Interviewer: The starting design is a nanobody against a Dabb family protein from Micrococcales.

The target: MTAVRHTVAFALPHPPDSAEEAAFLADARRLATIPGVEGFVVLRADGGELPLALSMEFADRDAYAAYDADPLHRDFVERRWLPTVTAFQEADFAVVPPPSALG

The nanobody: QVQLQESGGGLVQPGGSLRLSCTASESIDSLLFIGWYRQISGKERELVARIYTDDGRADYSDSVKGRFTITRDNTKNTVYLQMNSLKRGDTAVYYCNALRKSEYYGRLIWGQGTQVTVSS

The two are predicted to dock like this:
């Protein structure tokens, strides 16, 4: 099994630190409550065209697929993501584990 | 950049019909989906209907099922929303909307909106 890090950079039509941005991000943070989501963070870019990102980790591809199908995630996509986000870039990574650390 | 242009809005009596059009500036087949959202005054935009370009399947909101039909004409890069049995609650600005997605990148595209008013 290989852990997966799912990251999506995105843009909103709202100014940084606006009430509208904060409300969107509050709704996005509810995704962290979905079973199997670990290490959920909201990020600001240090440059580039997509100023925000969500990033989260799953123990394996099955956990990621369950998240993708979860009703809370599907509702967020339909009611918040698609009507609000202007552009996005997904990046999924297989986690490269550290070497077995203890001698 | 894909651009979307709506037309066909207007004033209609309850029980009447309207047909909205949305023309894309490039082939509809380059879009993952294209369809319609609406914004009722004082509310957030909500899905009305969309059509997926790969298999032609359509999604409708529960509030319009049986009354509205989305279709496309690829030769004109146009989708249509046939709106029958209109109710006062259908009064809204209707926006054409599309997702252009290649592999991992997505761009959501919106038209300017067309007003539909159901009133006597």
């Amino acid at each position: 099994m290989t852990a997966v890090r799912h990251t999506v950079a995105f843009a909103l039509p709202h100014p940084p630190d606006s009430a509208e941005e904060a409300a969107f991000l509050a709704d996005a943070r509810r995704l962290a409550t979905i079973p199997g989501v670990e290490g959920f963070v909201v990020l600001r870019a240090d440059g580039g065209e997509l100023p925000l990102a969500l990033s989260m980790e799953f123990a394996d591809r099955d956990a990621y697929a369950a998240y993708d199908a979860d009703p809370l995630h599907r509702d967020f996509v339909e009611r918040r993501w698609l009507p609000t986000v202007t552009a996005f870039q997904e990046a999924d990574f297989a986690v490269v584990p550290p070497p077995s650390a203890l001698g | 950049q894909v651009q979307l242009q709506e037309s066909g809005g207007g004033l209609v009596q309850p029980g009447g019909s309207l047909r909205l059009s949305c023309t894309a500036s490039e082939s509809i087949d380059s879009l993952l989906f294209i369809g319609w959202y609406r914004q009722i005054s004082g509310k957030e935009r909500e899905l009305v209907a969309r059509i997926y370009t790969d298999d032609g399947r359509a999604d409708y909101s529960d509030s319009v099922k049986g009354r509205f039909t989305i279709t496309r004409d690829n030769t004109k890069n146009t989708v249509y929303l046939q709106m029958n049995s209109l109710k006062r609650g259908d009064t809204a600005v209707y926006y054409c909307n599309a997702l252009r997605k290649s592999e991992y990148y997505g761009r959501l595209i919106w038209g300017q909106g067309t007003q539909v008013t159901v009133s006597s």

How does it sit?

Designer: Every structure and binding effect here is a computational prediction, not a measurement. Numbering runs sequentially along each chain, without an antibody scheme.

The binder's CDR3 lies along a target strand, with Leu108, Gly106 and Tyr104 making backbone hydrogen bonds to target Thr86, Phe88 and Glu90, respectively. Binder Leu99, Lys101 and Tyr105 touch Phe88, and Lys101 forms a salt bridge with Glu90. In a target loop, Leu82 meets binder Phe33 and Leu108, while Pro83 meets framework residues Tyr37 and Trp110. Binder Arg50 pairs with Glu78 on a target helix.

Interviewer: That design is our template until a mutation improves on it. The first trial is G106I in CDR3, where glycine bonds to target Phe88 through its backbone. Is the variant predicted to outperform the template?

Designer: No, it underperforms. Ile106 keeps the bond and adds contact with Phe88, and binder Tyr105 reaches target Glu49 and Leu50. But Lys101 loses Phe88 and Glu90, and Tyr104 loses its backbone bond to Glu90. The gains apparently don't cover those losses.

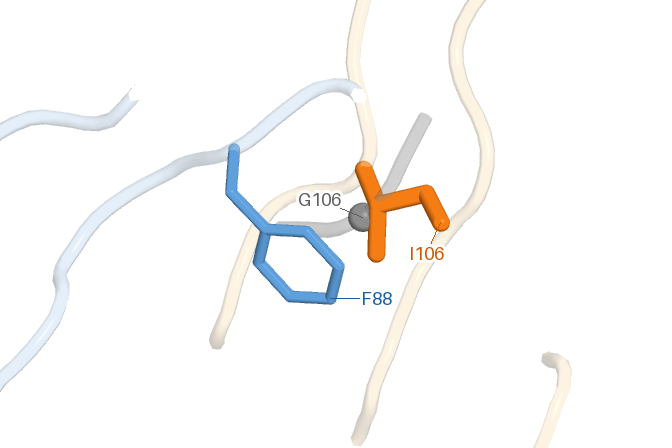
G106I beside target Phe88, with the old side chain in gray, the new one in orange and target residues in blue. In every panel, a dashed line is a polar contact in that particular model; a bond that most other predictions lack is treated as absent in the text.

Interviewer: Would G106Y, replacing that same glycine, hurt the binder's grip?

Designer: No, it is predicted to improve it, and becomes the template. Tyr106 keeps the backbone bond and rests against Phe88. Lys101, Tyr104 and Tyr105 lose and gain the same partners as with isoleucine, so the difference probably lies in a flat aromatic ring suiting Phe88 better than a branched side chain.

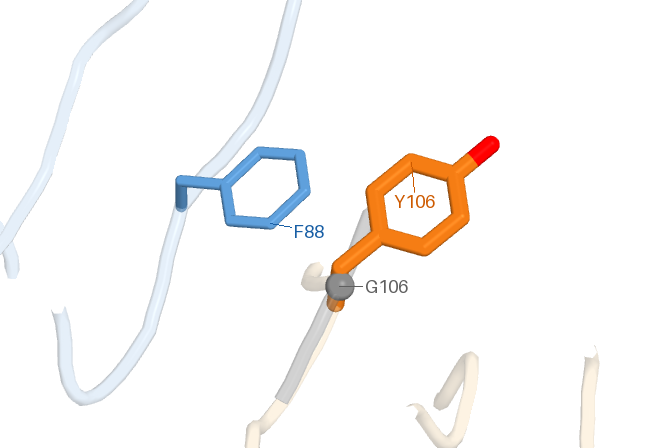
G106Y with target Phe88.

Interviewer: In CDR2, Arg50 forms the salt bridge with target Glu78. What is the expected outcome of R50D?

Designer: Greatly diminished binding. Asp50 has no lasting contact with the target, though binder Tyr37 and Leu47 pick up contacts with Glu78. Removing the salt bridge and putting a negative charge near a glutamate probably both cost something.

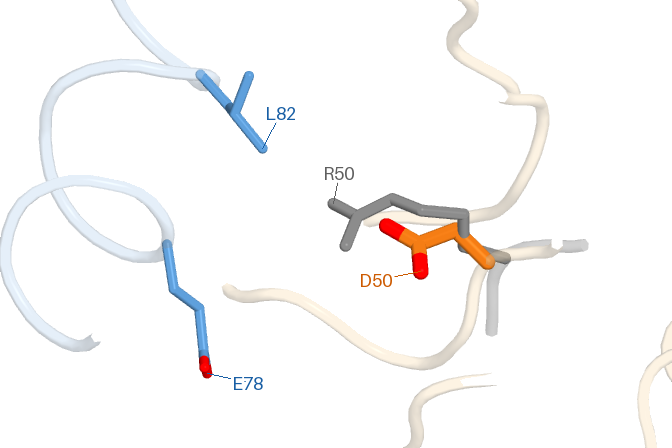
R50D with target Glu78 and Leu82.

Interviewer: Tyr105 in CDR3 now touches target Glu49, Leu50 and Gln89. Would Y105I outcompete the template?

Designer: Yes, by the prediction it would, so it is carried forward. Ile105 keeps Leu50 and Gln89 but lets go of Glu49, and binder Tyr104 loses a backbone hydrogen bond to Gln89. Improvement despite those losses suggests that a compact hydrophobic side chain fits here better than a ring.

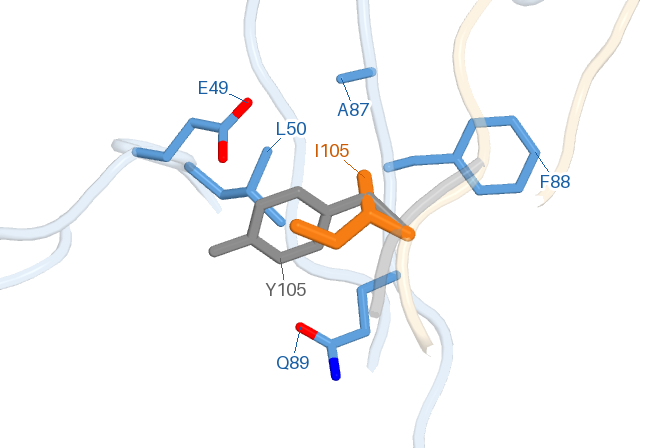
Y105I among target Glu49, Leu50, Ala87, Phe88 and Gln89.

Interviewer: Arg107, also in CDR3, has a salt bridge to target Glu49. Up, down or flat: predicted binding after R107Y?

Designer: Flat, so arginine stays. Tyr107 hydrogen-bonds to Glu49 and lies against both it and Ala87, while binder Leu108 gains contact with Phe88. Together these seem to repay the lost charge pair.

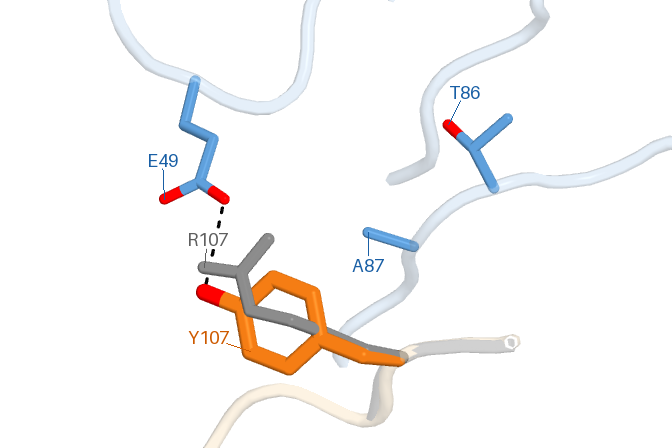
R107Y with target Glu49, Thr86 and Ala87.

Interviewer: Tyr104 in CDR3 leans on target Gln89. Does Y104K reduce the binder's hold?

Designer: No, the modelled hold is about the same, and the template stands. Lys104 leans on Gln89 too, which suggests the aromatic ring offers nothing special there.

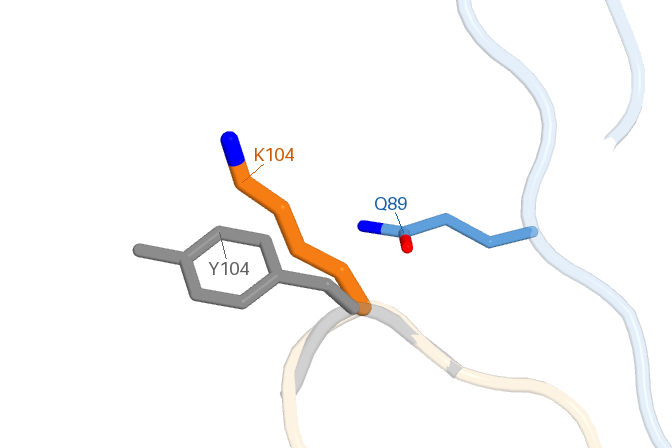
Y104K with target Gln89.

Interviewer: Leu99 in CDR3 sits against target Phe88. Is L99I predicted to bind better than the template?

Designer: No, it does worse. Ile99 still touches Phe88, and binder Leu108 even gains contact with Thr86 and Phe88, so the contacts don't explain the drop. Branching closer to the backbone may fit less comfortably.

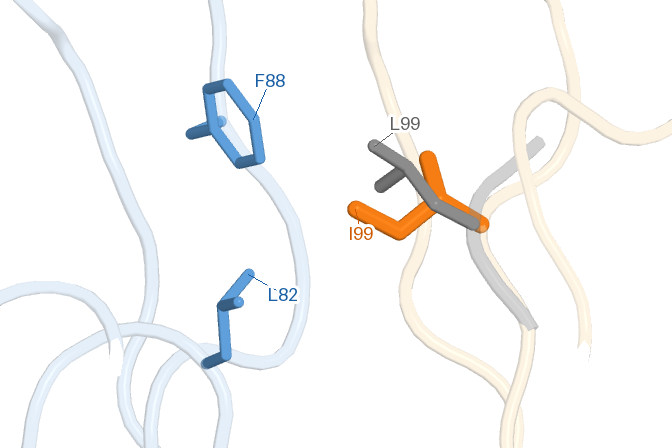
L99I with target Leu82 and Phe88.

Interviewer: Ile105 touches target Leu50 and Gln89. Would I105F hurt the grip?

Designer: Yes, it is expected to weaken binding. Phe105 keeps both partners and reaches Glu49, Tyr104 regains its backbone bond to Gln89, and binder Tyr37 bonds to Glu78. Yet both tyrosine and phenylalanine trail isoleucine, which points to the bulky ring itself as a poor fit.

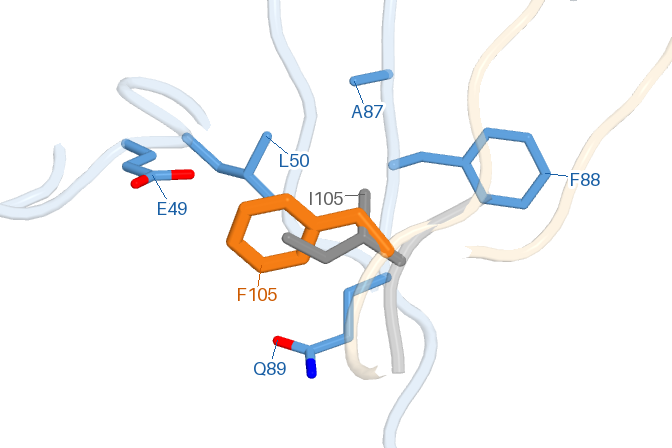
I105F among target Glu49, Leu50, Ala87, Phe88 and Gln89.

Interviewer: Back to Tyr104, resting on target Gln89. What outcome is expected from Y104G?

Designer: Probably improved binding, and this becomes the template. Gly104 gives up the side-chain contact and makes a backbone hydrogen bond to Gln89. Glycine can adopt backbone angles that strain other residues, which may let the loop settle more easily against the strand.

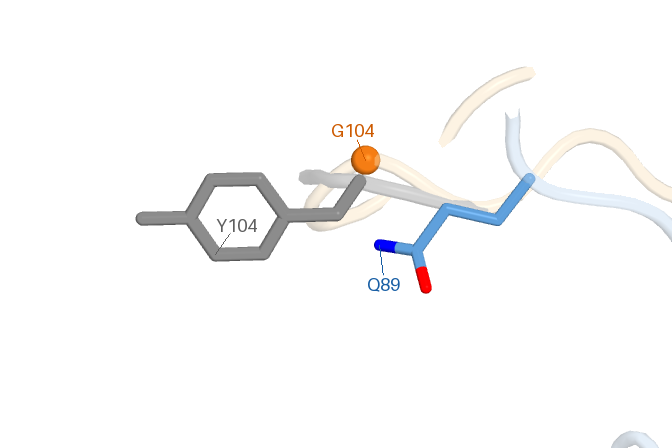
Y104G with target Gln89.

Interviewer: Would R50V, replacing the arginine paired with target Glu78, outcompete that template?

Designer: No, it is predicted to lose by a wide margin. Val50 makes no stable contact, and Tyr37 and Leu47 again meet Glu78 without making up for it. Valine is uncharged, so repulsion isn't needed for a large drop, and the missing salt bridge is the likely common cause.

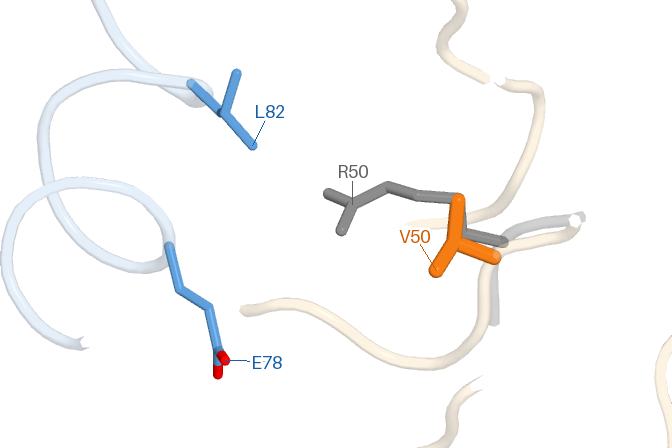
R50V with target Glu78 and Leu82.

Interviewer: Gly104 has its backbone bond to target Gln89. With G104V, does predicted binding go up, down or stay flat?

Designer: Sharply down. Val104 touches Gln89, but the hydrogen bond is gone. Valine branches right next to the backbone and restricts its shape, which fits the idea that this spot needs freedom to bend.

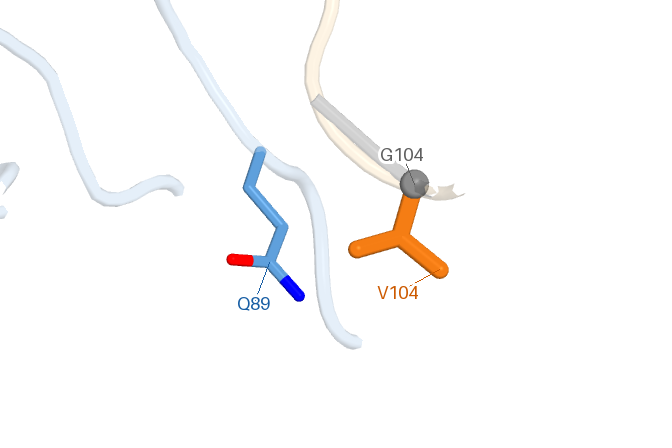
G104V with target Gln89.

Interviewer: Tyr106 meets target Phe88 with both ring and backbone. Does Y106Q loosen the hold?

Designer: Yes, the computed hold is reduced. Gln106 keeps both kinds of contact, but binder Gly104 loses its bond to Gln89. A flexible polar side chain probably covers Phe88 less well and may leave the loop less settled.

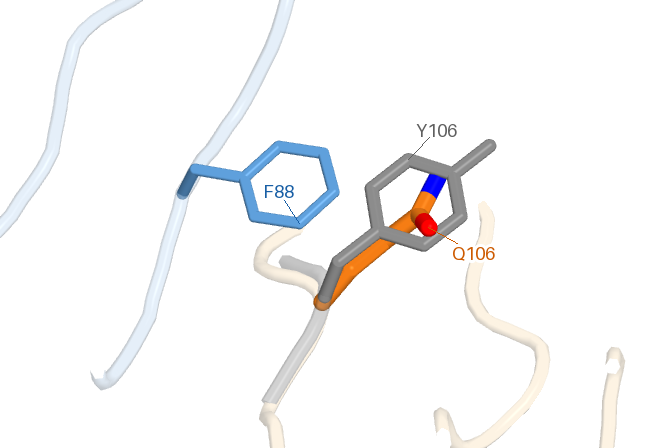
Y106Q with target Phe88.

Interviewer: Does Y106I, replacing that same ring on Phe88, outperform the template?

Designer: No, it underperforms in the prediction. Ile106 retains the backbone bond and the contact with Phe88, and binder Leu108 adds contact with Thr86. Isoleucine now trails tyrosine in two different settings, so being hydrophobic seems insufficient without the aromatic shape.

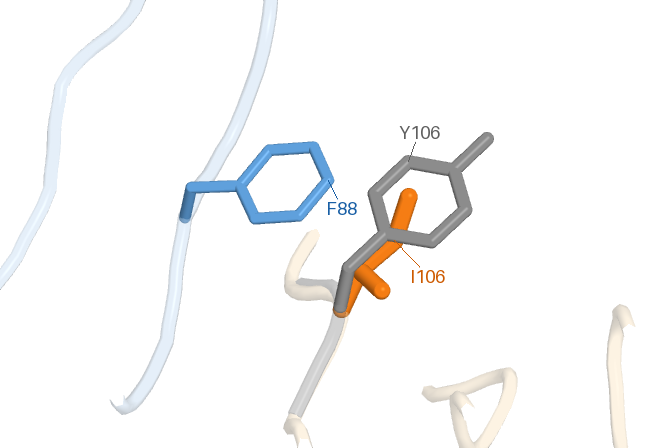
Y106I with target Phe88.

Interviewer: Would R50L, in place of the arginine bridging to target Glu78, harm the grip?

Designer: Yes, predicted binding weakens. Leu50 finds no steady partner. Tyr37 and Leu47 contact Glu78, and binder Glu44 forms a salt bridge with target Arg80. That may be why the drop is milder than with valine, but it doesn't replace the original pairing.

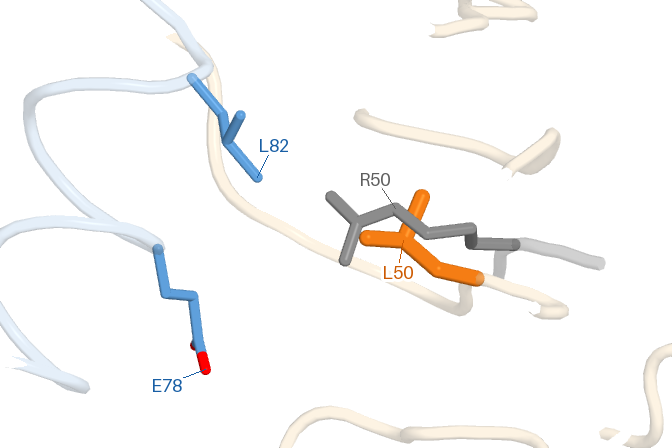
R50L with target Glu78 and Leu82.

Interviewer: In the current template, Ile105 rests on target Gln89. What should we expect from I105K?

Designer: Probably diminished binding. Lys105 leaves Gln89 for target Glu49, lying against it and forming a salt bridge. Binder Arg107 already pairs with that glutamate, so another positive charge may add too little to pay for the lost hydrophobic side chain.

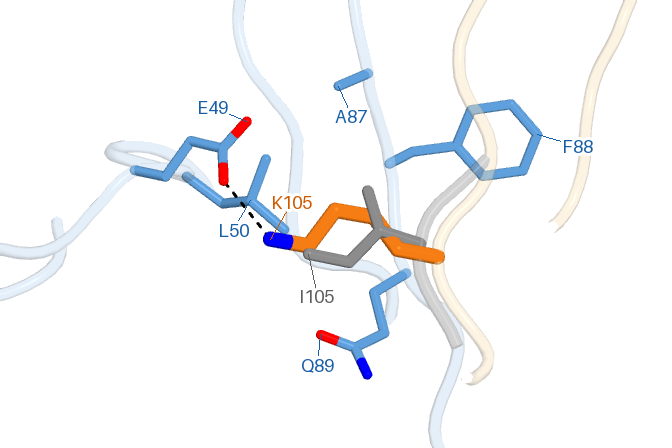
I105K among target Glu49, Leu50, Ala87, Phe88 and Gln89.

Interviewer: R50N swaps the arginine at target Glu78 for a neutral amide. Would it beat the template to the target?

Designer: No, it would be expected to lose. Asn50 stays out of regular contact, leaving Glu78 to Tyr37 and Leu47. Asparagine can donate hydrogen bonds, but is probably too short to do so here.

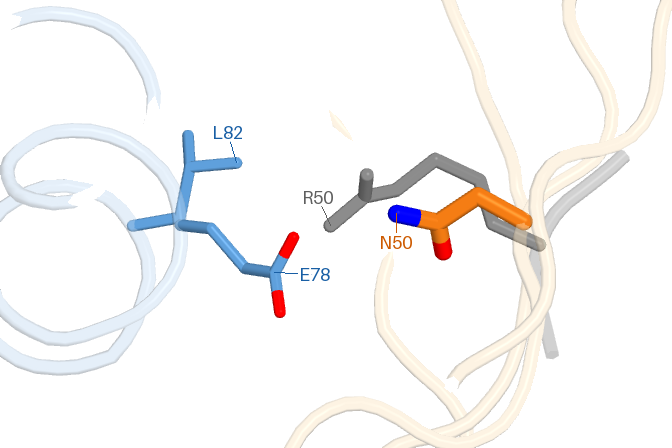
R50N with target Glu78 and Leu82.

Interviewer: R50Q puts a longer amide in place of that salt-bridging arginine. Is the prediction up, down or flat?

Designer: Down. Gln50 also fails to engage the target, and the same Tyr37 and Leu47 contacts appear. A little more length doesn't suffice, so Glu78 seems to call for arginine's reach and positive charge.

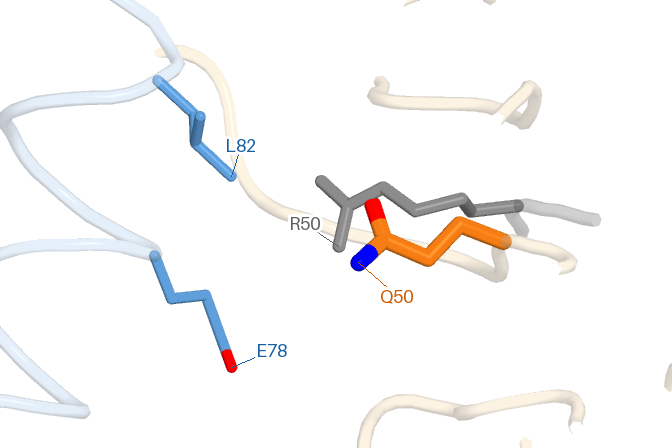
R50Q with target Glu78 and Leu82.

Interviewer: Phe33 in CDR1 lies against target Leu82. Does F33W reduce the hold?

Designer: No, the predicted hold is essentially unaffected, so phenylalanine stays. Trp33 lies against Leu82 and finds no new partner. The larger ring seems to have room but nothing more to gain.

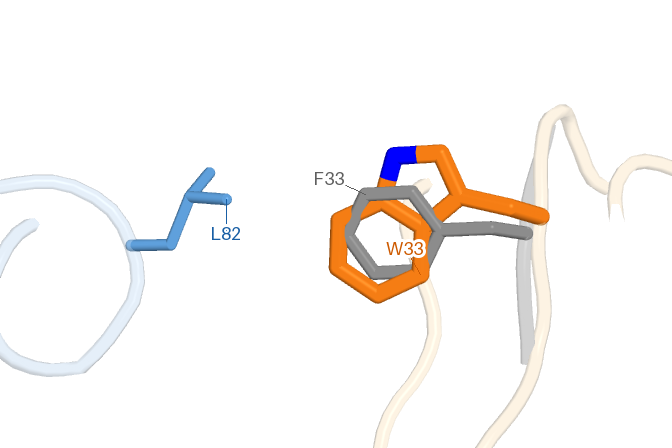
F33W with target Leu82.

Interviewer: I105V shortens the isoleucine resting on target Gln89. Does it outperform the template?

Designer: No, they are predicted to perform alike, and isoleucine is kept. Val105 only grazes Ala87, Phe88 and Gln89, so close contact may matter less here than a compact, branched residue, a type that favors an extended backbone.

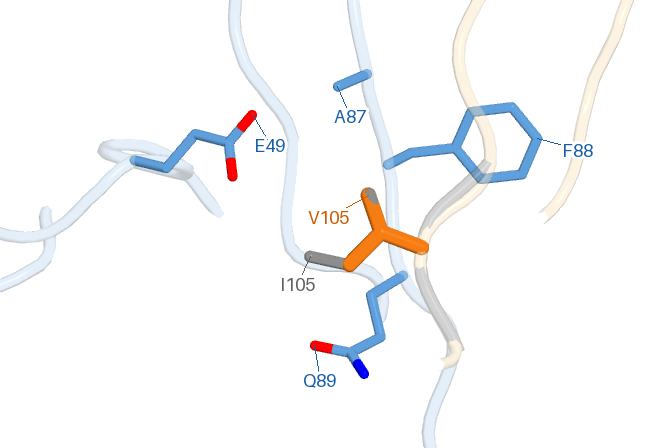
I105V among target Glu49, Ala87, Phe88 and Gln89.

Interviewer: Which design comes out best overall?

Designer: The one carrying G106Y, Y105I and Y104G, all in CDR3. It is predicted to bind far better than the starting design, and its interface is modelled with confidence.

Its sequence: QVQLQESGGGLVQPGGSLRLSCTASESIDSLLFIGWYRQISGKERELVARIYTDDGRADYSDSVKGRFTITRDNTKNTVYLQMNSLKRGDTAVYYCNALRKSEGIYRLIWGQGTQVTVSS

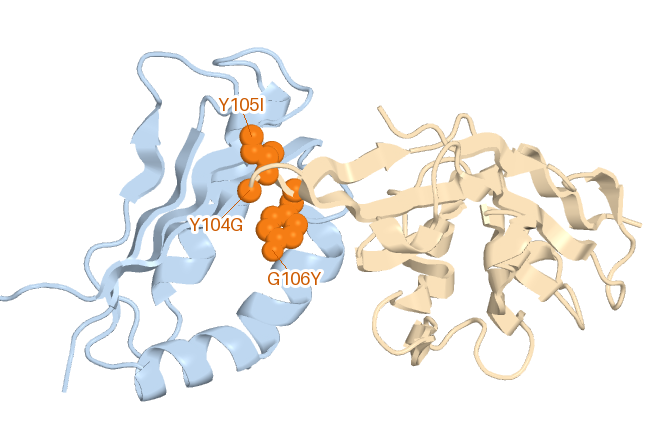
The whole final complex, with the target in pale blue, the binder in pale orange and side chains that differ from the start as orange spheres.

Interviewer: So what does this target want from a binder?

Designer: The predictions favor a CDR3 that follows the target strand, with backbone bonds from binder positions 108, 106 and 104 to Thr86, Phe88 and Gln89. They favor glycine at 104, a compact branched hydrophobic residue at 105, and tyrosine at 106 and leucine at 99 against Phe88. They also favor arginine at 50 for target Glu78, since every replacement tried does worse.

There is latitude at 107, where arginine or tyrosine serves target Glu49, and at 33, where phenylalanine or tryptophan covers target Leu82. Binder Tyr37 and Trp110 on target Pro83, and Leu108 on Leu82, also carry the interface, but no trial changes them.

The predictions argue against giving up Arg50, and against valine at 104, a ring or lysine at 105, isoleucine at 99, and isoleucine or glutamine at 106. On this surface, a side chain's shape often seems to matter more than how many neighbors it touches.